Engineer: The target is a SUMF1/EgtB/PvdO family nonheme iron enzyme from Bacillota, possibly just one domain of it.

Target sequence: MERQTVEESDRKQRRDHIQEANGYRLPTEAEWEYAASGGQMSANYLYSGSNDANEVAWYWRNAGDQYLSGDWNWPAIENNHDRTQSVGSRKSNELGLYDMSGNVREWCWDWFEDTEYGSGLFRAVRGGGWMGDVVSSELTYRGKFEASGMGPDQGFRVVRNGD

Starting minibinder: NFGNLIIIPVQPNPENSDSIKLPEFLSEALSEADDDEGSLSKAIIEAMIKYLKKYGDDLPEDIDDLSLEELLEILKKQGVQIQETVVKQ

Modelled complex:
Amino acid sequence: MERQTVEESDRKQRRDHIQEANGYRLPTEAEWEYAASGGQMSANYLYSGSNDANEVAWYWRNAGDQYLSGDWNWPAIENNHDRTQSVGSRKSNELGLYDMSGNVREWCWDWFEDTEYGSGLFRAVRGGGWMGDVVSSELTYRGKFEASGMGPDQGFRVVRNGD
Amino acid sequence: NFGNLIIIPVQPNPENSDSIKLPEFLSEALSEADDDEGSLSKAIIEAMIKYLKKYGDDLPEDIDDLSLEELLEILKKQGVQIQETVVKQ
């Protein structure tokens, strides 16, 4: 069953090419930050789409039943039922992308070069999540997370090159 | 400038508690994948299929052969938050 006809070989190549054309992947940090910053439409905001985190991001103060004041406090956050929120329920950025600041931290393809542990243990995460504060949701903040790690405010998005 | 990008969030839906598990499947698949583009793309597909086999309903018989775009459509029907956006160069 090893010999293939020319027609059969052509169909196999097209199928393999279609799978490669579906080459969705994790974004690089550069791609993530370009999109989050608004790309060529960027207004140079601190967060993705605004200088006011409350307009664009779900974070520990606003991701639950009521707005929390004071210092970060897990019992208060837990009792406030903070959690991942519906996508697109805040304001979008200049490109129409939602939730790139806050809600869930997002895996990127890049390894995080950690000064203590080096490379190969942590992947980069961007955007911050609902358990964090606004600093972690700034466009340029680079987070790290163990490649095998898990968390309630972890997510991702996939990218591919457009036509 | 990166040219045009198609960007698709794949995020938990607060109205579907099972959907918070999808990123955990991706984390597991990434920990086992080689660090190259082909292996990472396969890890994403594998994570989606494993999630759907555990939490999804009425799955097609050929699910193991589906493209990522086909899996995204099934995930959307199953309450995972999906929103395609084209980022212009």

What does the site look like?

Analyst: The binder's first strand pairs with the target's backbone at Phe156, Val158 and Arg160, while its helices cover target residues including Tyr24, Arg25 and the loop around Ala147. All structures and binding effects here are inferred by computation, not measured. Each round alters the template, the best design so far, and only improvements carry forward.

Engineer: Does V10K reduce the binder's affinity?

Analyst: Yes, predicted affinity falls sharply. Binder Val10 pairs backbones with target Phe156 and rests against it. The lysine variant has no reliable pose, perhaps because a charge suits this aromatic neighbourhood poorly.

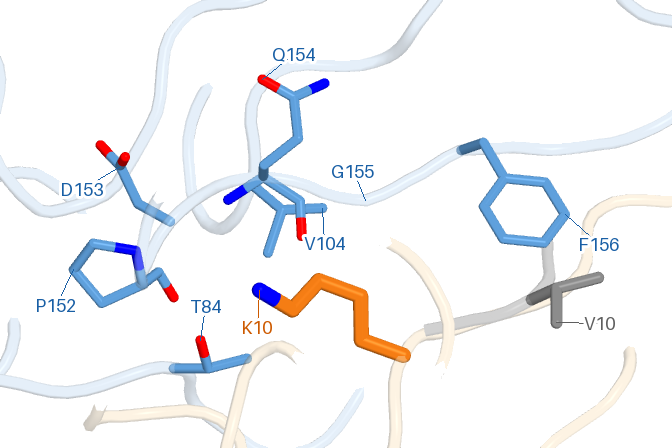
V10K laid onto the earlier pose, with the old side chain gray, the new one orange, and target residues including Val104 and Phe156 blue. The close-ups each come from a single predicted structure, whose polar contacts are dashed; a bond that most other predictions lack is treated as absent in the text.

Engineer: I only have budget for improvements. Does I6Q/Q11W/P14D qualify?

Analyst: It doesn't; predicted binding goes down. On the binder's first strand, Gln6 adds a hydrogen bond to target Arg160, but Trp11 trades glutamine's bonds to target Asn103 and Glu106 for packing. Binder loop residue Asp14 loses a backbone bond to target Arg83. The lost bonds may outweigh the gains.

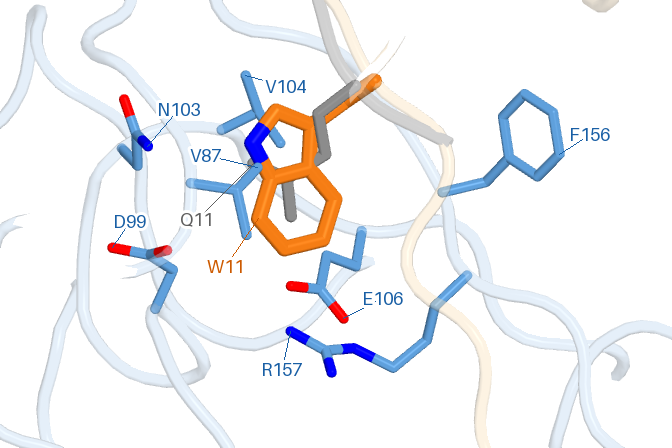
Q11W among target Val87, Asn103, Glu106 and Arg157.

Engineer: What is the net effect of L68V/E69D?

Analyst: A predicted gain, so both enter the template. These third-helix positions still touch target Tyr24, now joined by binder Leu72, although Asp69 lacks glutamate's salt bridge to target Arg160 in this model. Shorter side chains may let the helix settle better.

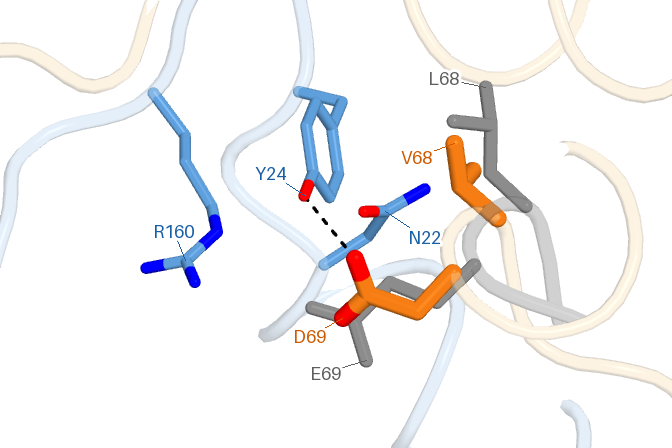
L68V/E69D beside target Asn22, Tyr24 and Arg160.

Engineer: Does L5A/S41N weaken binding?

Analyst: No, it strengthens predicted binding, and both are kept. On the binder's first strand, Ala5 gives up leucine's contact with target Glu31 and only grazes the surface. In its second helix, Asn41 bonds to target Tyr24's backbone as serine did. Those contacts don't explain the gain.

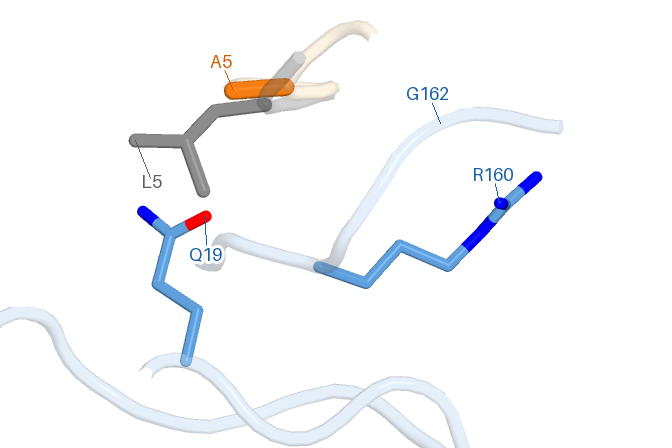
L5A near target Arg160 and Gly162, with the old binder laid onto the new pose.

Engineer: Does I7V/E24K/S27L earn a place in my budget?

Analyst: No, modelled binding drops steeply. Binder Val7 keeps isoleucine's contacts. In the binder's first helix, Lys24 loses the packing on target Met150, and Leu27 cannot make serine's hydrogen bonds to the target backbone at Ala147 and Gly149. Either loss could matter.

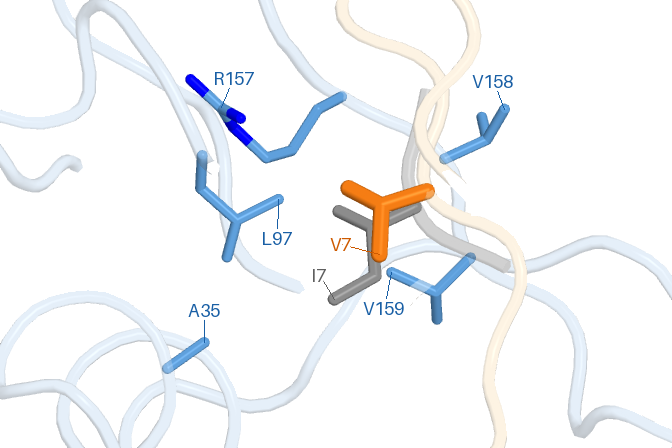
I7V against target Leu97, Arg157 and Val159.

Engineer: What does S27I alone do to binding?

Analyst: It brings a large predicted loss. Isoleucine touches target Trp107 and Phe156 but forfeits those same hydrogen bonds, and binder Leu22 leaves Phe156. This spot seems to need a small hydroxyl-bearing side chain more than hydrophobic bulk.

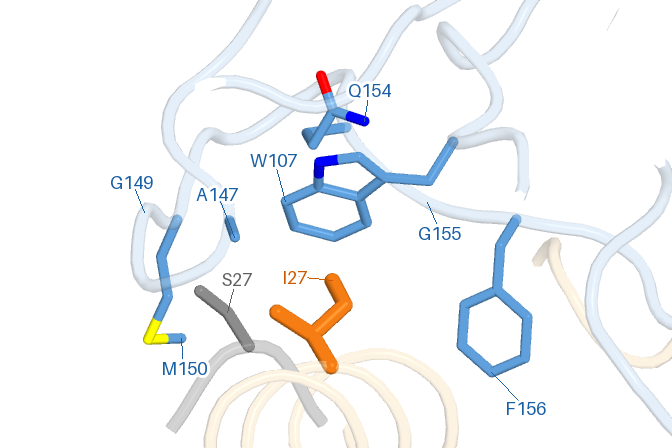
S27I among target Trp107, Ala147, Gly149 and Phe156.

Engineer: Does S27V/Q81M lower affinity?

Analyst: Yes, greatly, by prediction. No dependable pose emerges, so the new contacts are unknown. Binder Ser27 and second-strand Gln81 both bonded to target backbone, the latter at Gln85 and Val87, and nonpolar replacements presumably cannot stand in.

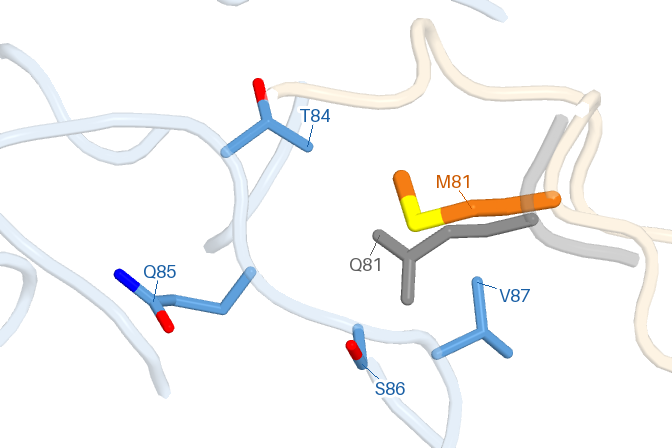
Q81M near target Gln85, Ser86 and Val87.

Engineer: Does P9H qualify as an improvement?

Analyst: It does; predicted binding rises, and His9 joins the template. It keeps proline's contact with target Arg157 and also reaches target Asp99. Proline lacks a backbone NH and fits strands poorly, so replacing it may also ease the pairing.

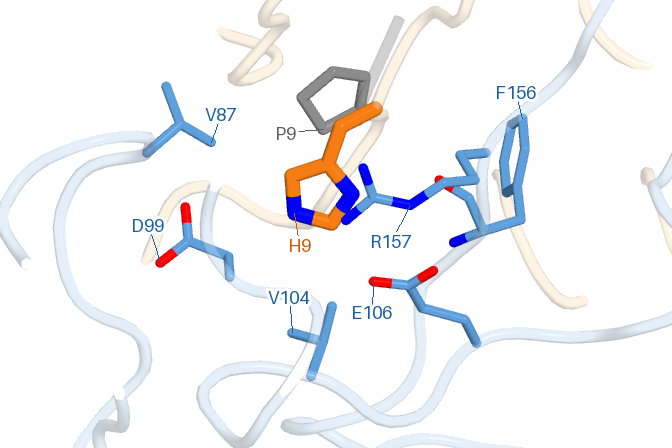
P9H beside target Asp99, Phe156 and Arg157.

Engineer: Where does N4H/I44L/Q89N leave binding overall?

Analyst: At a predicted loss. Binder loop residue His4 keeps its backbone bond to target Gly162 and adds packing. Second-helix Leu44 shifts from target Tyr24 and Arg25 to Phe156 and Val158, while the binder's terminal Asn89 only brushes target Gln40. No single culprit is clear.

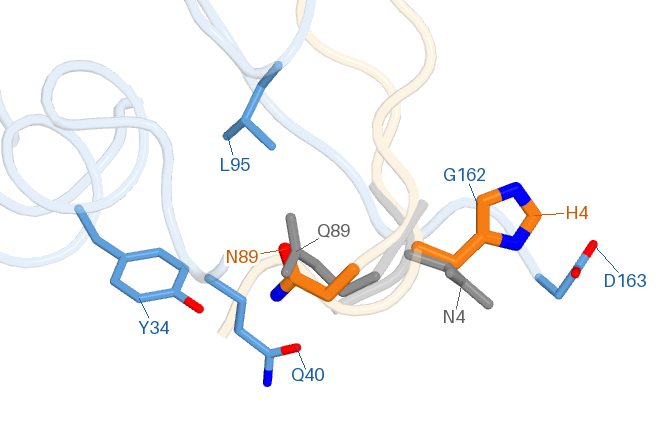
N4H/Q89N with target Gln40, Gly162 and Asp163.

Engineer: Does A5L/V10I reduce affinity?

Analyst: Yes, computed affinity falls a long way. Binder Leu5 returns to target Glu31, and Ile10 loses valine's backbone bond to target Phe156 despite still touching it. Together, the bulkier residues may distort the strand pairing.

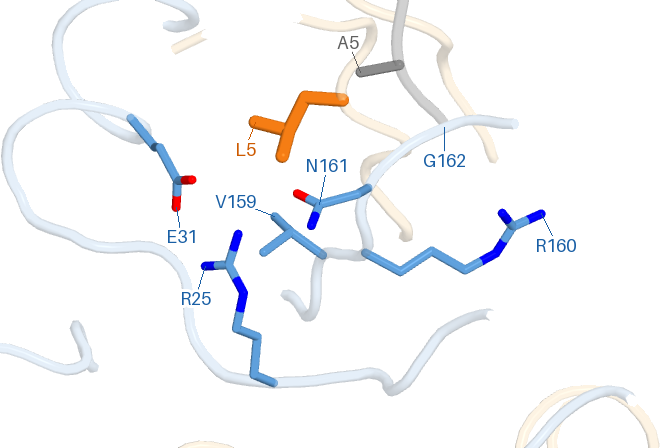
A5L near target Glu31 and Val159.

Engineer: Is S31Y/N41R/D64N worth my budget?

Analyst: No, expected binding declines. In the binder's first helix, Tyr31 loses serine's hydrogen bond to target Arg123 and its packing on Trp111. Binder Arg41 gains contacts but sits near target Arg25, where like charges may repel. Binder position 64 makes no lasting contact either way.

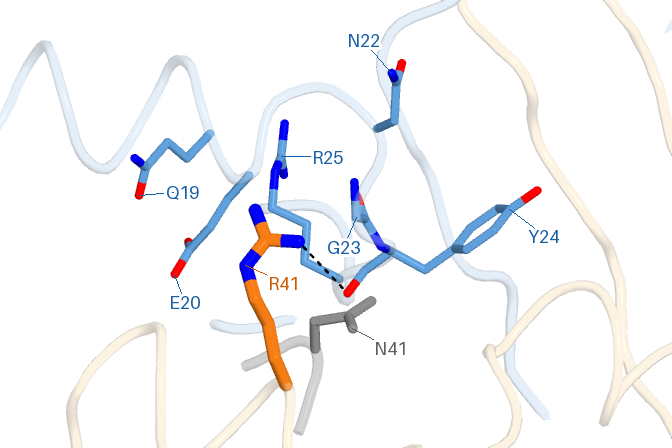
N41R beside target Gly23, Tyr24 and Arg25.

Engineer: What is the net effect of V10I/D69E?

Analyst: Essentially none is predicted, so the template stands. Binder Glu69 regains the salt bridge to target Arg160, and this time Ile10 keeps its backbone bond to target Phe156. That hints that the A5L/V10I loss involved the leucine.

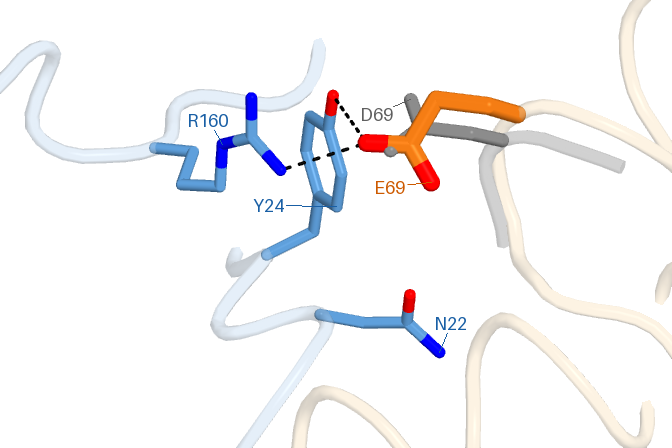
D69E near target Tyr24 and Arg160.

Engineer: Does A5L/N41E cost affinity?

Analyst: Yes, the predicted cost is large. Binder Leu5 again meets target Glu31, and binder Phe2 again leaves target Ala35 and Val159. Binder Glu41 still bonds to target Tyr24 but loses contact with Gly23. Leucine is the recurring suspect, though never changed alone.

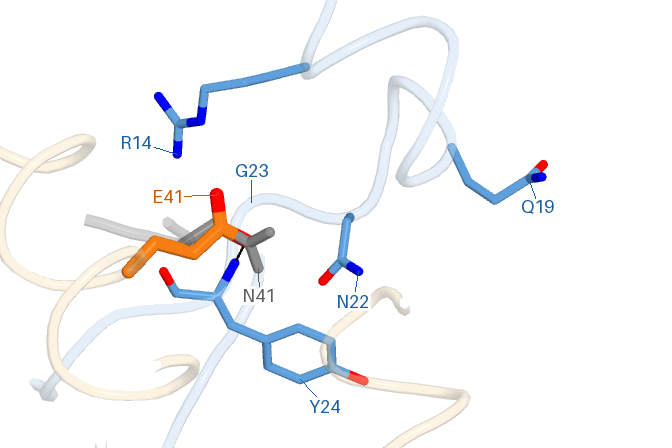
N41E beside target Gly23 and Tyr24.

Engineer: Does F2Y/L40Q/E84K make the budget?

Analyst: It does; modelled binding improves, and all three carry forward. In the binder's second helix, Gln40 retains leucine's packing on target Arg25 and Trp109 and adds a hydrogen bond to target Leu26's backbone. Binder Tyr2 loses phenylalanine's contacts, and position 84 still has no stable partner. The new bond is a plausible contributor, but this round doesn't isolate it.

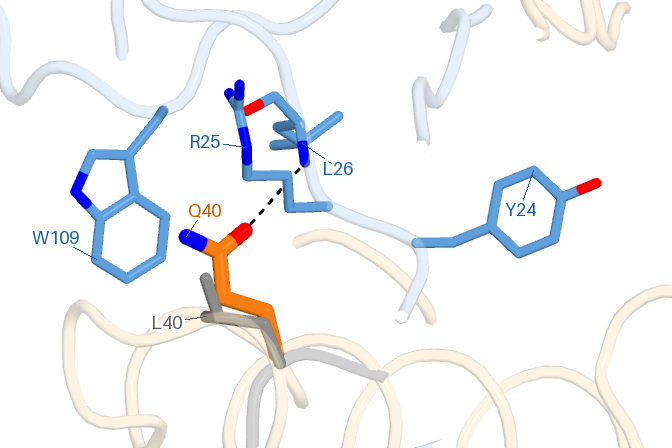
L40Q among target Arg25, Leu26 and Trp109.

Engineer: How does binding fare with Q83N?

Analyst: It is predicted to stay about level, so the template keeps Gln83. On the second strand, the shorter asparagine still touches target Val87 but misses Gly88's backbone, suggesting that hydrogen bond adds little.

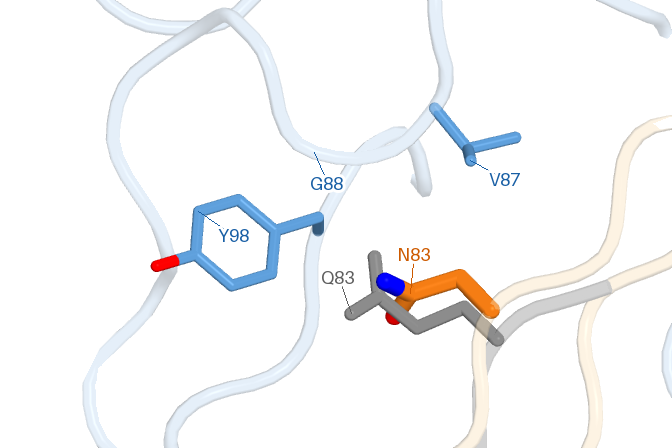
Q83N near target Val87, Gly88 and Tyr98.

Engineer: Does N4I/E28A reduce affinity?

Analyst: No, predicted affinity is much the same, and neither is kept. Binder Ile4 swaps a backbone bond with target Gly162 for packing on Glu31 and Val159, possibly an even trade. Binder position 28 hardly reaches the target in either form.

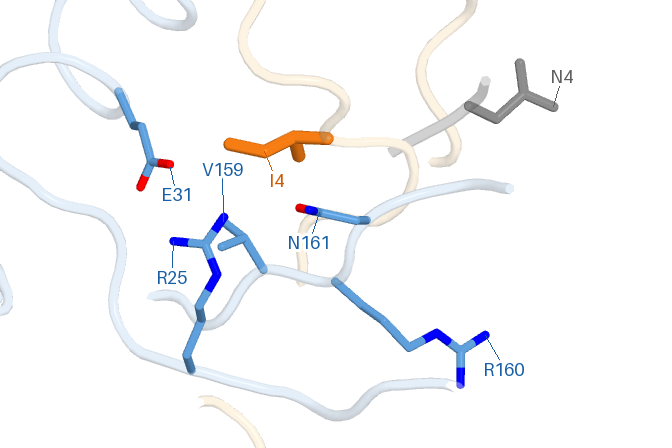
N4I near target Glu31 and Val159, with the old binder laid onto the new pose.

Engineer: Does E37Q qualify for the budget?

Analyst: It doesn't; predicted binding is flat. This second-helix residue exchanges a salt bridge with target Arg25 for a hydrogen bond to target Gly23's backbone, which may compensate.

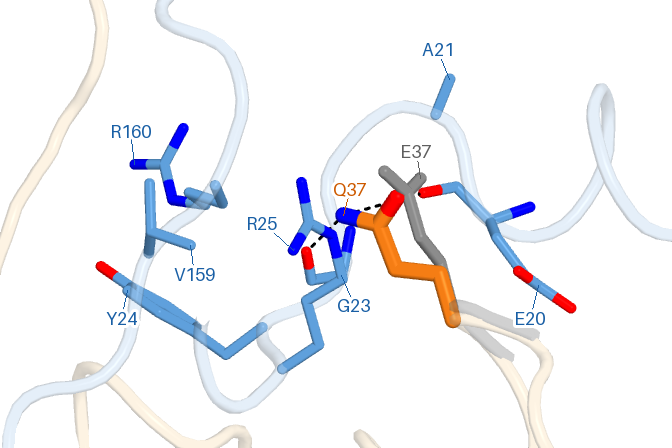
E37Q beside target Gly23 and Arg25.

Engineer: Which design comes out best?

Analyst: The one carrying F2Y/L5A/P9H/L40Q/S41N/L68V/E69D/E84K. It is predicted to bind far better than the start, with a confidently modelled interface.

Final sequence: NYGNAIIIHVQPNPENSDSIKLPEFLSEALSEADDDEGSQNKAIIEAMIKYLKKYGDDLPEDIDDLSVDELLEILKKQGVQIQKTVVKQ

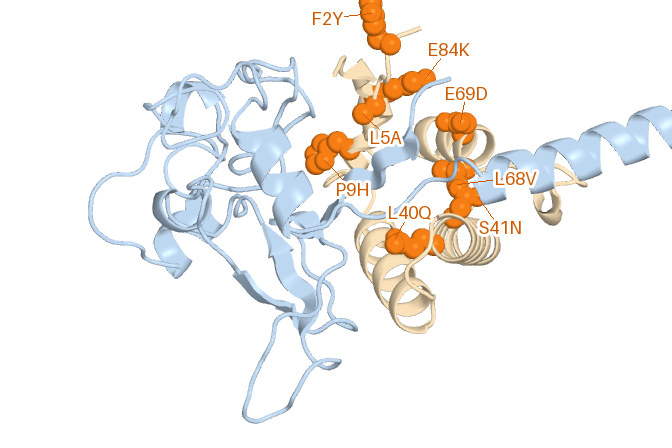
The final complex, with the target pale blue, the binder pale orange, and side chains that differ from the start as orange spheres.

Engineer: What does this target want from a binder?

Analyst: The predictions favor a strand paired along target Phe156 to Arg160, with hydrophobic binder residues at 6, 7, 8 and 10, histidine rather than proline at 9, and probably a small residue at 5 and a hydrogen-bonding glutamine at 11. In the binder's first helix, Leu22 and Leu26 cover target Phe156, while small, polar Ser27 bonds to the Ala147 loop.

Less certainly, since the changes came in groups, they favor serine at binder position 31, neutral amides at 40 and 41 to reach target backbone, and Val68 and Asp69 against target Tyr24. They argue against lysine at binder position 10 and hydrophobic side chains at 27, and probably against leucine at 5 or a charge at 41.